# A nanobody against a bacterial CENP-V/GFA domain

A tryptophan marked this binding site. It sat on a strand of the target, a bacterial CENP-V/GFA domain-containing protein, and met a histidine and a phenylalanine from the starting nanobody. All structures and outcomes here were computed, and none was confirmed by experiment.

Target sequence: MAVSAVEGSCLCGQVRFSLLPPFEKMLHCHCARCRKGTGTGHATNLLIGKEQISWLSGEDLISRFDLPGAKSFGKWFCRSCGSPVPRLSRSGYVVVPAGSLDSDPGISPSGRIFWDSRASWSCEEGDLPTYSGYPES

Starting nanobody: QVQLQESGGGLVQAGGSLRLSCAASGSDLSIYLNGWYRQAPGKQRELVAVIGKKLTAYADSVKGRFTISRDNAKNTVYLQMDSLRPEDTAVYYCNAHIFSDGSLNYWGQGTQVTVSS

Here is the predicted structure of the unmutated complex.
Amino acid sequence: MAVSAVEGSCLCGQVRFSLLPPFEKMLHCHCARCRKGTGTGHATNLLIGKEQISWLSGEDLISRFDLPGAKSFGKWFCRSCGSPVPRLSRSGYVVVPAGSLDSDPGISPSGRIFWDSRASWSCEEGDLPTYSGYPES
Amino acid sequence: QVQLQESGGGLVQAGGSLRLSCAASGSDLSIYLNGWYRQAPGKQRELVAVIGKKLTAYADSVKGRFTISRDNAKNTVYLQMDSLRPEDTAVYYCNAHIFSDGSLNYWGQGTQVTVSS
Repeated sequence: MAVSAVEGSCLCGQVRFSLLPPFEKMLHCHCARCRKGTGTGHATNLLIGKEQISWLSGEDLISRFDLPGAKSFGKWFCRSCGSPVPRLSRSGYVVVPAGSLDSDPGISPSGRIFWDSRASWSCEEGDLPTYSGYPES
Repeated sequence: QVQLQESGGGLVQAGGSLRLSCAASGSDLSIYLNGWYRQAPGKQRELVAVIGKKLTAYADSVKGRFTISRDNAKNTVYLQMDSLRPEDTAVYYCNAHIFSDGSLNYWGQGTQVTVSS
């Protein structure tokens, strides 16, 4: 059966990859490592099997940092632009930064994990003002 | 080490068909995710089709026209290209890939497909 692949890339476009459905699990992780690794209140990760990804270009530009002492945490990134790219966990699954996807994977996050470790400034989706672009001054 | 050799490219009229073959040596292709990719002049290499143990996937631009298959006994991956269009003109590359701690990502040299109008 023919199934459409979902492509992704780093900010500079040199690291490119394709993902093969089905996609079943996407989570927001609020642990301190994910916050430090992304510079944001949480990481949004698509979790897939290692047979569900192909590198199209730029695999040689991937630099890796695996956190010493951690079971399954690391930061894989394009060394040219710094953008996070998919990484292979020690458990054998692939962690895809959802923000690196160039098209809709067809699923949404199904949960928040490590919520008790969230930053004090993180909040649930709520009544924040919403602007199409920059707010008017 | 895996060595990949493409064949079957050439010049064909729009609406025609071609079958590309990718013969592998040095390792059993069945343990890899195999694929066909293409690169037109001035464009980036793009996915055309991939085949793994239990799944296949196609680029939207070729769905319904192209079929990827694998013959494990011959250690060969095929791309059947039907209803060819001028925009399918590109160099087509065979790939064998396993995502692991070490990089196992092998490419063929490519075969030219030219579709005339």

Residues are numbered sequentially along each chain, without an antibody numbering scheme. The nanobody's CDR3 loop covered that tryptophan, the target's W55, while CDR2 lay against the target's L20 and N-terminal stretch. Each design made one swap in the baseline, meaning the best nanobody so far.

## The CDR3 and CDR2 contacts

S100W, in CDR3, was expected to weaken binding sharply. The original serine only grazed the target's R64 and L88, and with tryptophan there the complex had no reliable pose. The large ring may not have fitted where the loop passed the target. Serine stayed.

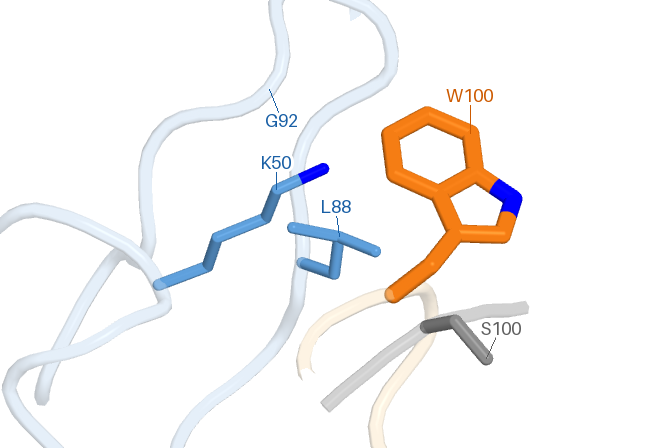
S100W overlaid on the earlier pose near the target's K50, L88 and G92, with the old side chain gray, the new one orange and target residues blue. Only one of the repeated predictions is pictured each time, with dashes for its possible hydrogen bonds; a bond that most other predictions lack is treated as absent in the text.

Set against the baseline, N105D fell far short in the prediction. This CDR3 asparagine had formed a hydrogen bond with the target's E59, and the variant yielded no dependable complex. An amide can donate a hydrogen bond to glutamate, whereas aspartate normally cannot and brings a like charge. Repulsion was the likely problem, and asparagine was kept.

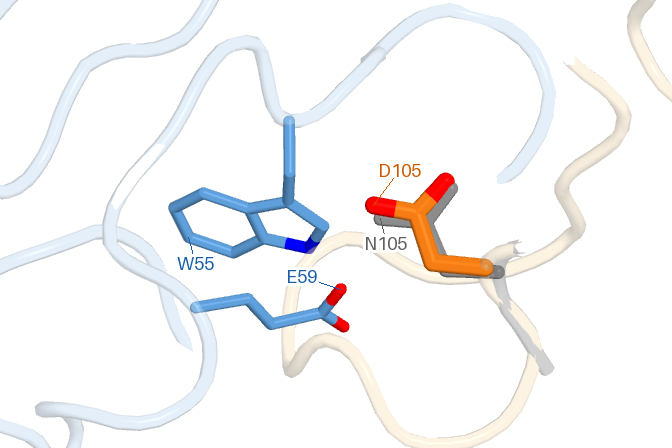
N105D overlaid on the earlier pose, with the target's W55 and E59.

There was reason to expect much stronger binding from L55A, in CDR2. Alanine rested against the target's L20 just as leucine had, but the surroundings shifted. The nanobody's L33 gained contact with the target's I53, its A57 reached the target's A5, and its Y58 added a backbone hydrogen bond to that same alanine. Its T56 lost a hydrogen bond to the backbone of the target's M1.

The smaller side chain plausibly let CDR2 settle more snugly against the target. This design became the baseline.

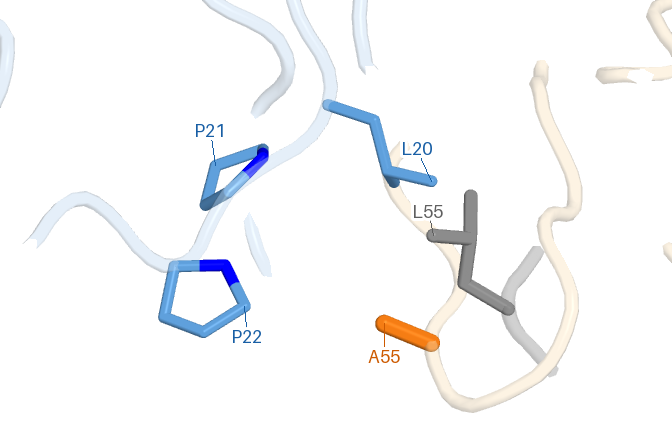
L55A beside the target's L20, P21 and P22.

## The tip of CDR3

Predicted affinity following S100W, now tried alongside A55, turned out far lower. Serine had been just brushing the target's L88, and tryptophan again left no credible pose. Seeing this in both backgrounds suggested that a light contact did not mean spare room. The swap was dropped.

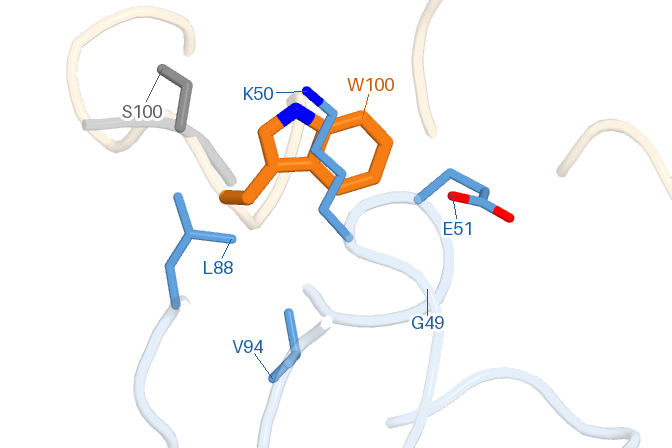
S100W overlaid on the earlier pose, near the target's G49, K50, E51, L88 and V94.

F99Q was expected to cut binding severely. The nanobody's phenylalanine had nestled among the target's K50, I53, W55, W76, R87, L88 and V94, a pocket lined largely by aromatic and aliphatic side chains. With glutamine, the complex could not be placed with confidence. A flexible, polar amide was probably a poor substitute for a flat, greasy ring in that setting, and F99 remained.

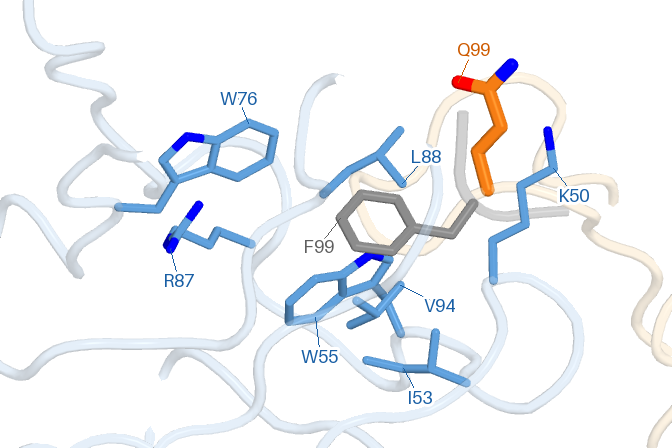
F99Q overlaid on the earlier pose, among the target's K50, I53, W55, W76, R87, L88 and V94.

G102T outperformed the baseline in the modelled comparison. Neither glycine nor threonine made a lasting contact with the target, so the contacts did not explain the gain. Threonine allows fewer backbone conformations and might have steadied CDR3, though that was only a guess. T102 joined A55 in the baseline.

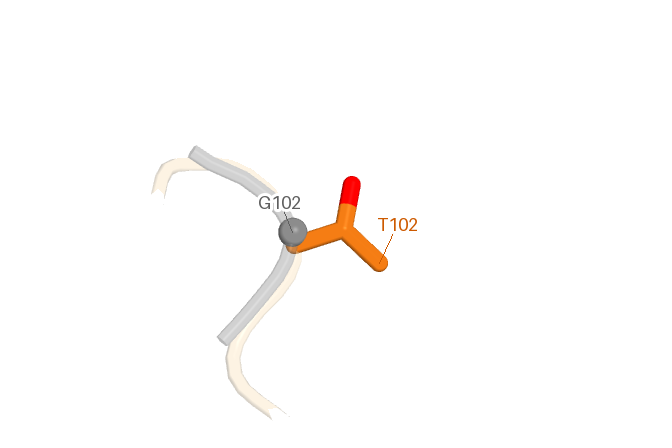
G102T, with no target residue close enough to be drawn.

## CDR2 beside the target's A5 and L20

There was reason to expect that V50I made binding stronger. The CDR2 valine had touched the target's L20, and isoleucine, one carbon larger, reached both L20 and A5. In the framework, the nanobody's L47 gave up its own contact with the target's A5, while its R45 gained one with the target's L56. The extra carbon seemed to fill out a small hydrophobic patch, and I50 was carried forward.

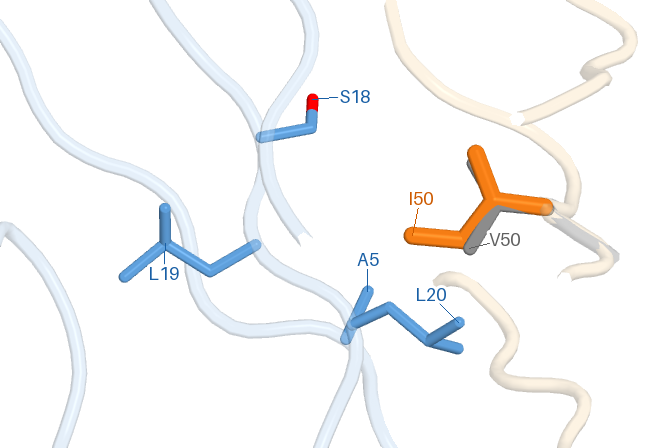
V50I with the target's A5, S18, L19 and L20.

Computed affinity following A57G turned out essentially unchanged. This CDR2 alanine had leaned on the target's A5, whereas glycine only skimmed V3, A5, L20 and P21. The nanobody's Y37 gained packing and a hydrogen bond with the target's S18, and its L47 gained a backbone hydrogen bond to the target's E7.

Meanwhile, the nanobody's L33 and F99 lost contact with the target's S54 and R87 respectively, and its N105 lost the bond to the target's E59. These gains and losses may have cancelled out. The baseline kept alanine.

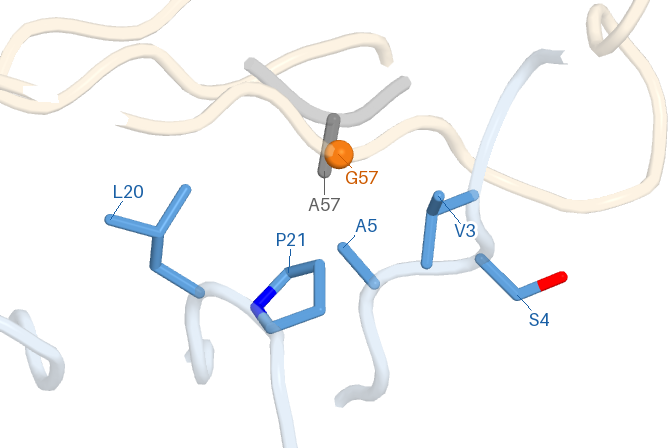
A57G near the target's V3, S4, A5, L20 and P21.

## CDR3 and CDR1 around the pocket

D101W was expected to weaken binding greatly. The CDR3 aspartate had been linked to the target's R64 by a backbone hydrogen bond, and the tryptophan variant found no convincing pose. Such a bond needs no particular side chain, but it does need the loop in place, and a bulky ring may have displaced it. The baseline stood.

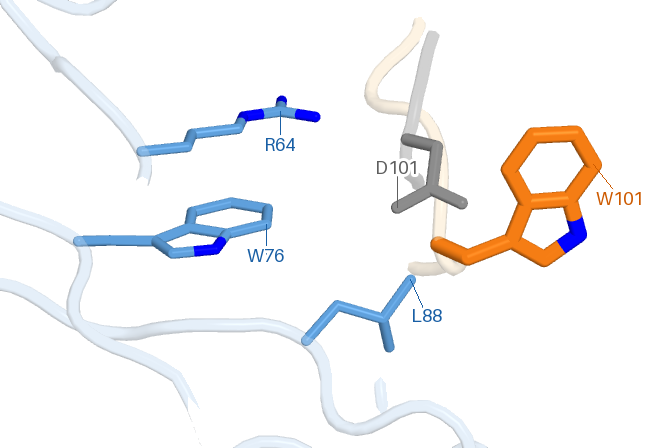
D101W overlaid on the earlier pose, with the target's R64, W76 and L88.

L33M, in CDR1, roughly matched the baseline in predicted binding. Methionine kept leucine's contacts with the target's L20, Q52 and I53 but lost the one with S54. The nanobody's H97 also picked up a hydrogen bond to the backbone of the target's W55. The two hydrophobic side chains, similar in size, appeared to do much the same job, so leucine stayed.

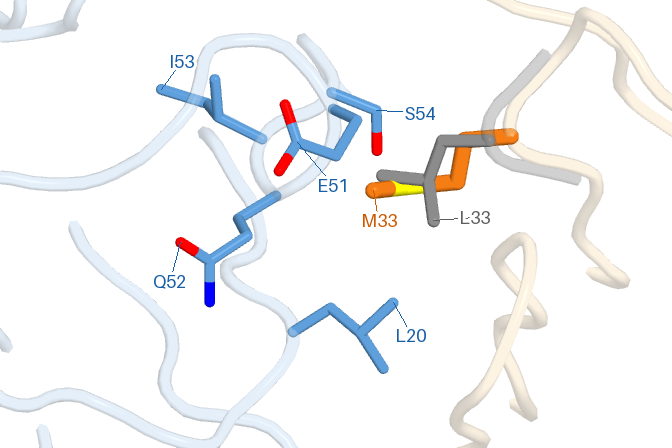
L33M beside the target's L20, E51, Q52, I53 and S54.

There was reason to expect that D101T made binding neither stronger nor weaker. Threonine preserved the backbone hydrogen bond to the target's R64, and the nanobody's W107 gained a contact with the target's L56. Aspartate's negative charge apparently contributed little, despite the nearby arginine. The swap was not adopted.

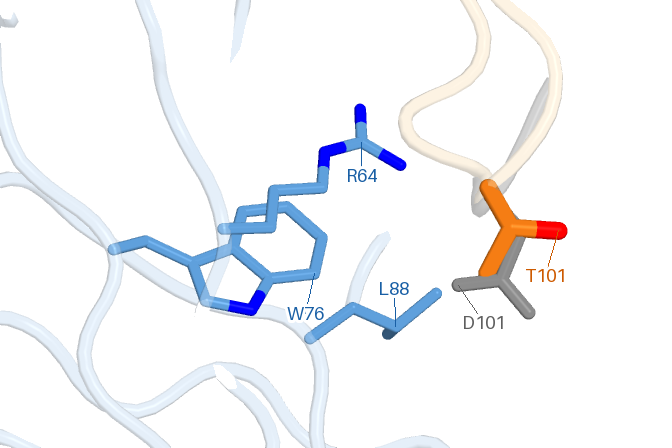
D101T with the target's R64, W76 and L88.

Modelled affinity following D101Q turned out about the same as the baseline's. Glutamine held the backbone bond, added another hydrogen bond to the target's R64 and lay against the target's L88. The nanobody's L33, however, lost the target's Q52, and its F99 lost the target's K50.

New contacts thus brought no net gain, and aspartate stayed. Position 101 seemed to accept small or slender polar side chains as long as the backbone bond survived.

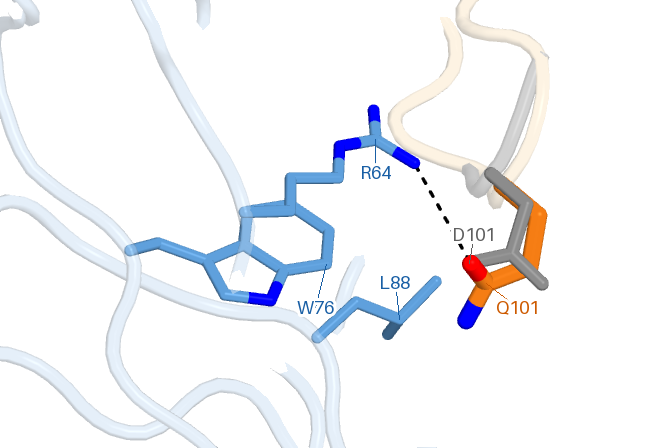
D101Q with the target's R64, W76 and L88.

## CDR2 along the target's N terminus

Y58F was expected to leave binding as it was. Like tyrosine, phenylalanine lay against the target's A2 and made backbone-to-backbone hydrogen bonds with its V3 and A5. The hydroxyl group appeared dispensable, but removing it offered no advantage, so the baseline did not change.

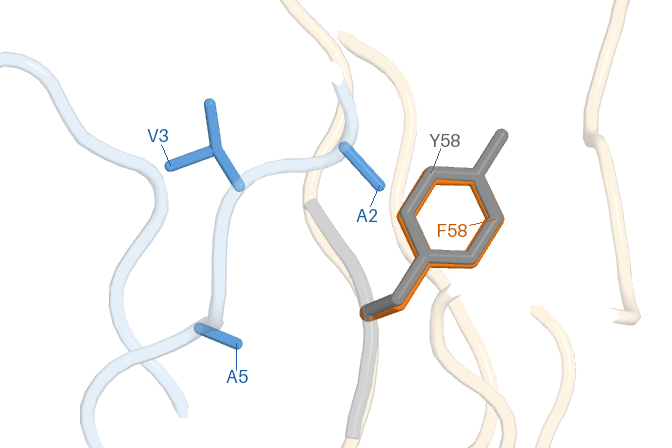
Y58F alongside the target's A2, V3 and A5.

Y58A came out about level with the baseline in the prediction. Removing the ring cost the contact with the target's A2, yet the backbone bonds to its V3 and A5 held. Together with the phenylalanine result, this suggested that the position worked mainly through its main chain. Tyrosine was retained.

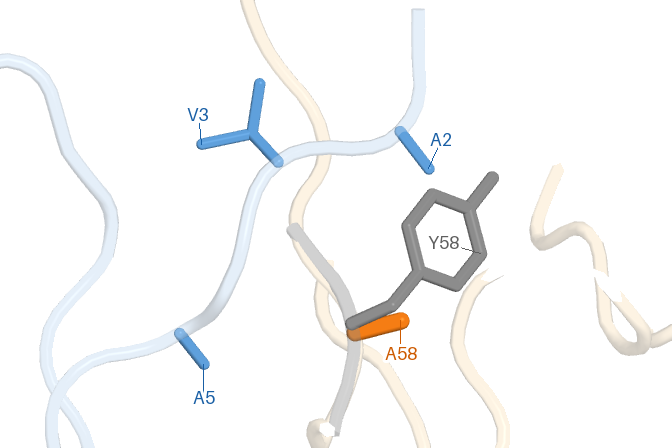
Y58A alongside the target's A2, V3 and A5.

There was reason to expect far weaker binding from I50P. Isoleucine had bridged the target's A5 and L20, and proline left no trustworthy pose. Valine and isoleucine both favor an extended strand, whereas proline restricts the backbone and lacks an amide hydrogen. It may have distorted the start of CDR2 as well as giving up packing. Isoleucine stayed.

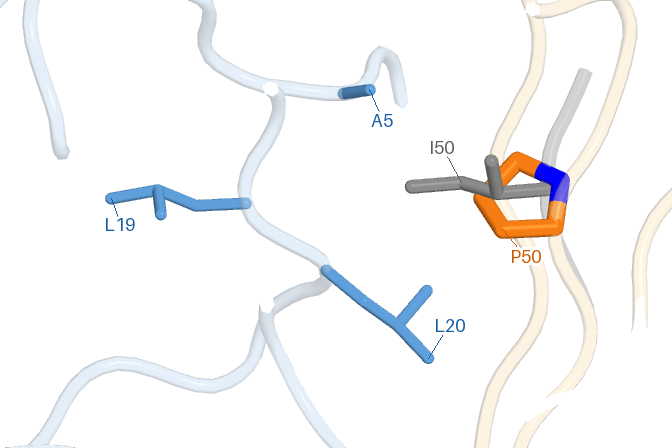
I50P overlaid on the earlier pose, with the target's A5, L19 and L20.

## The whole interface

The best design carried L55A, G102T and V50I. It had a confidently modelled interface and was predicted to bind far better than the starting nanobody.

Final nanobody: QVQLQESGGGLVQAGGSLRLSCAASGSDLSIYLNGWYRQAPGKQRELVAIIGKKATAYADSVKGRFTISRDNAKNTVYLQMDSLRPEDTAVYYCNAHIFSDTSLNYWGQGTQVTVSS

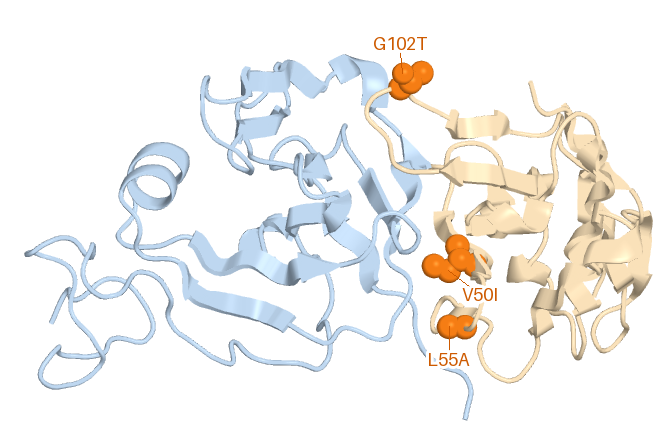
The final complex, with the target pale blue, the nanobody pale orange and the side chains that differ from the start as orange spheres.

The predictions favored an aromatic anchor at the nanobody's position 99, in the pocket around the target's W55 and W76, and a neutral hydrogen-bond donor at 105, facing the target's E59. Around the target's L20, they favored well-sized hydrophobic groups: isoleucine at the nanobody's 50, a small alanine at 55, and leucine or methionine at 33. Threonine was preferred to glycine at 102, for reasons that remained unclear.

Nanobody positions 58 and 101 appeared to contribute mostly backbone hydrogen bonds and allowed some variety in side chain, while 57 accepted alanine or glycine. The predictions argued against tryptophan at 100 or 101, glutamine in place of the anchor, a negative charge at 105 and proline at 50.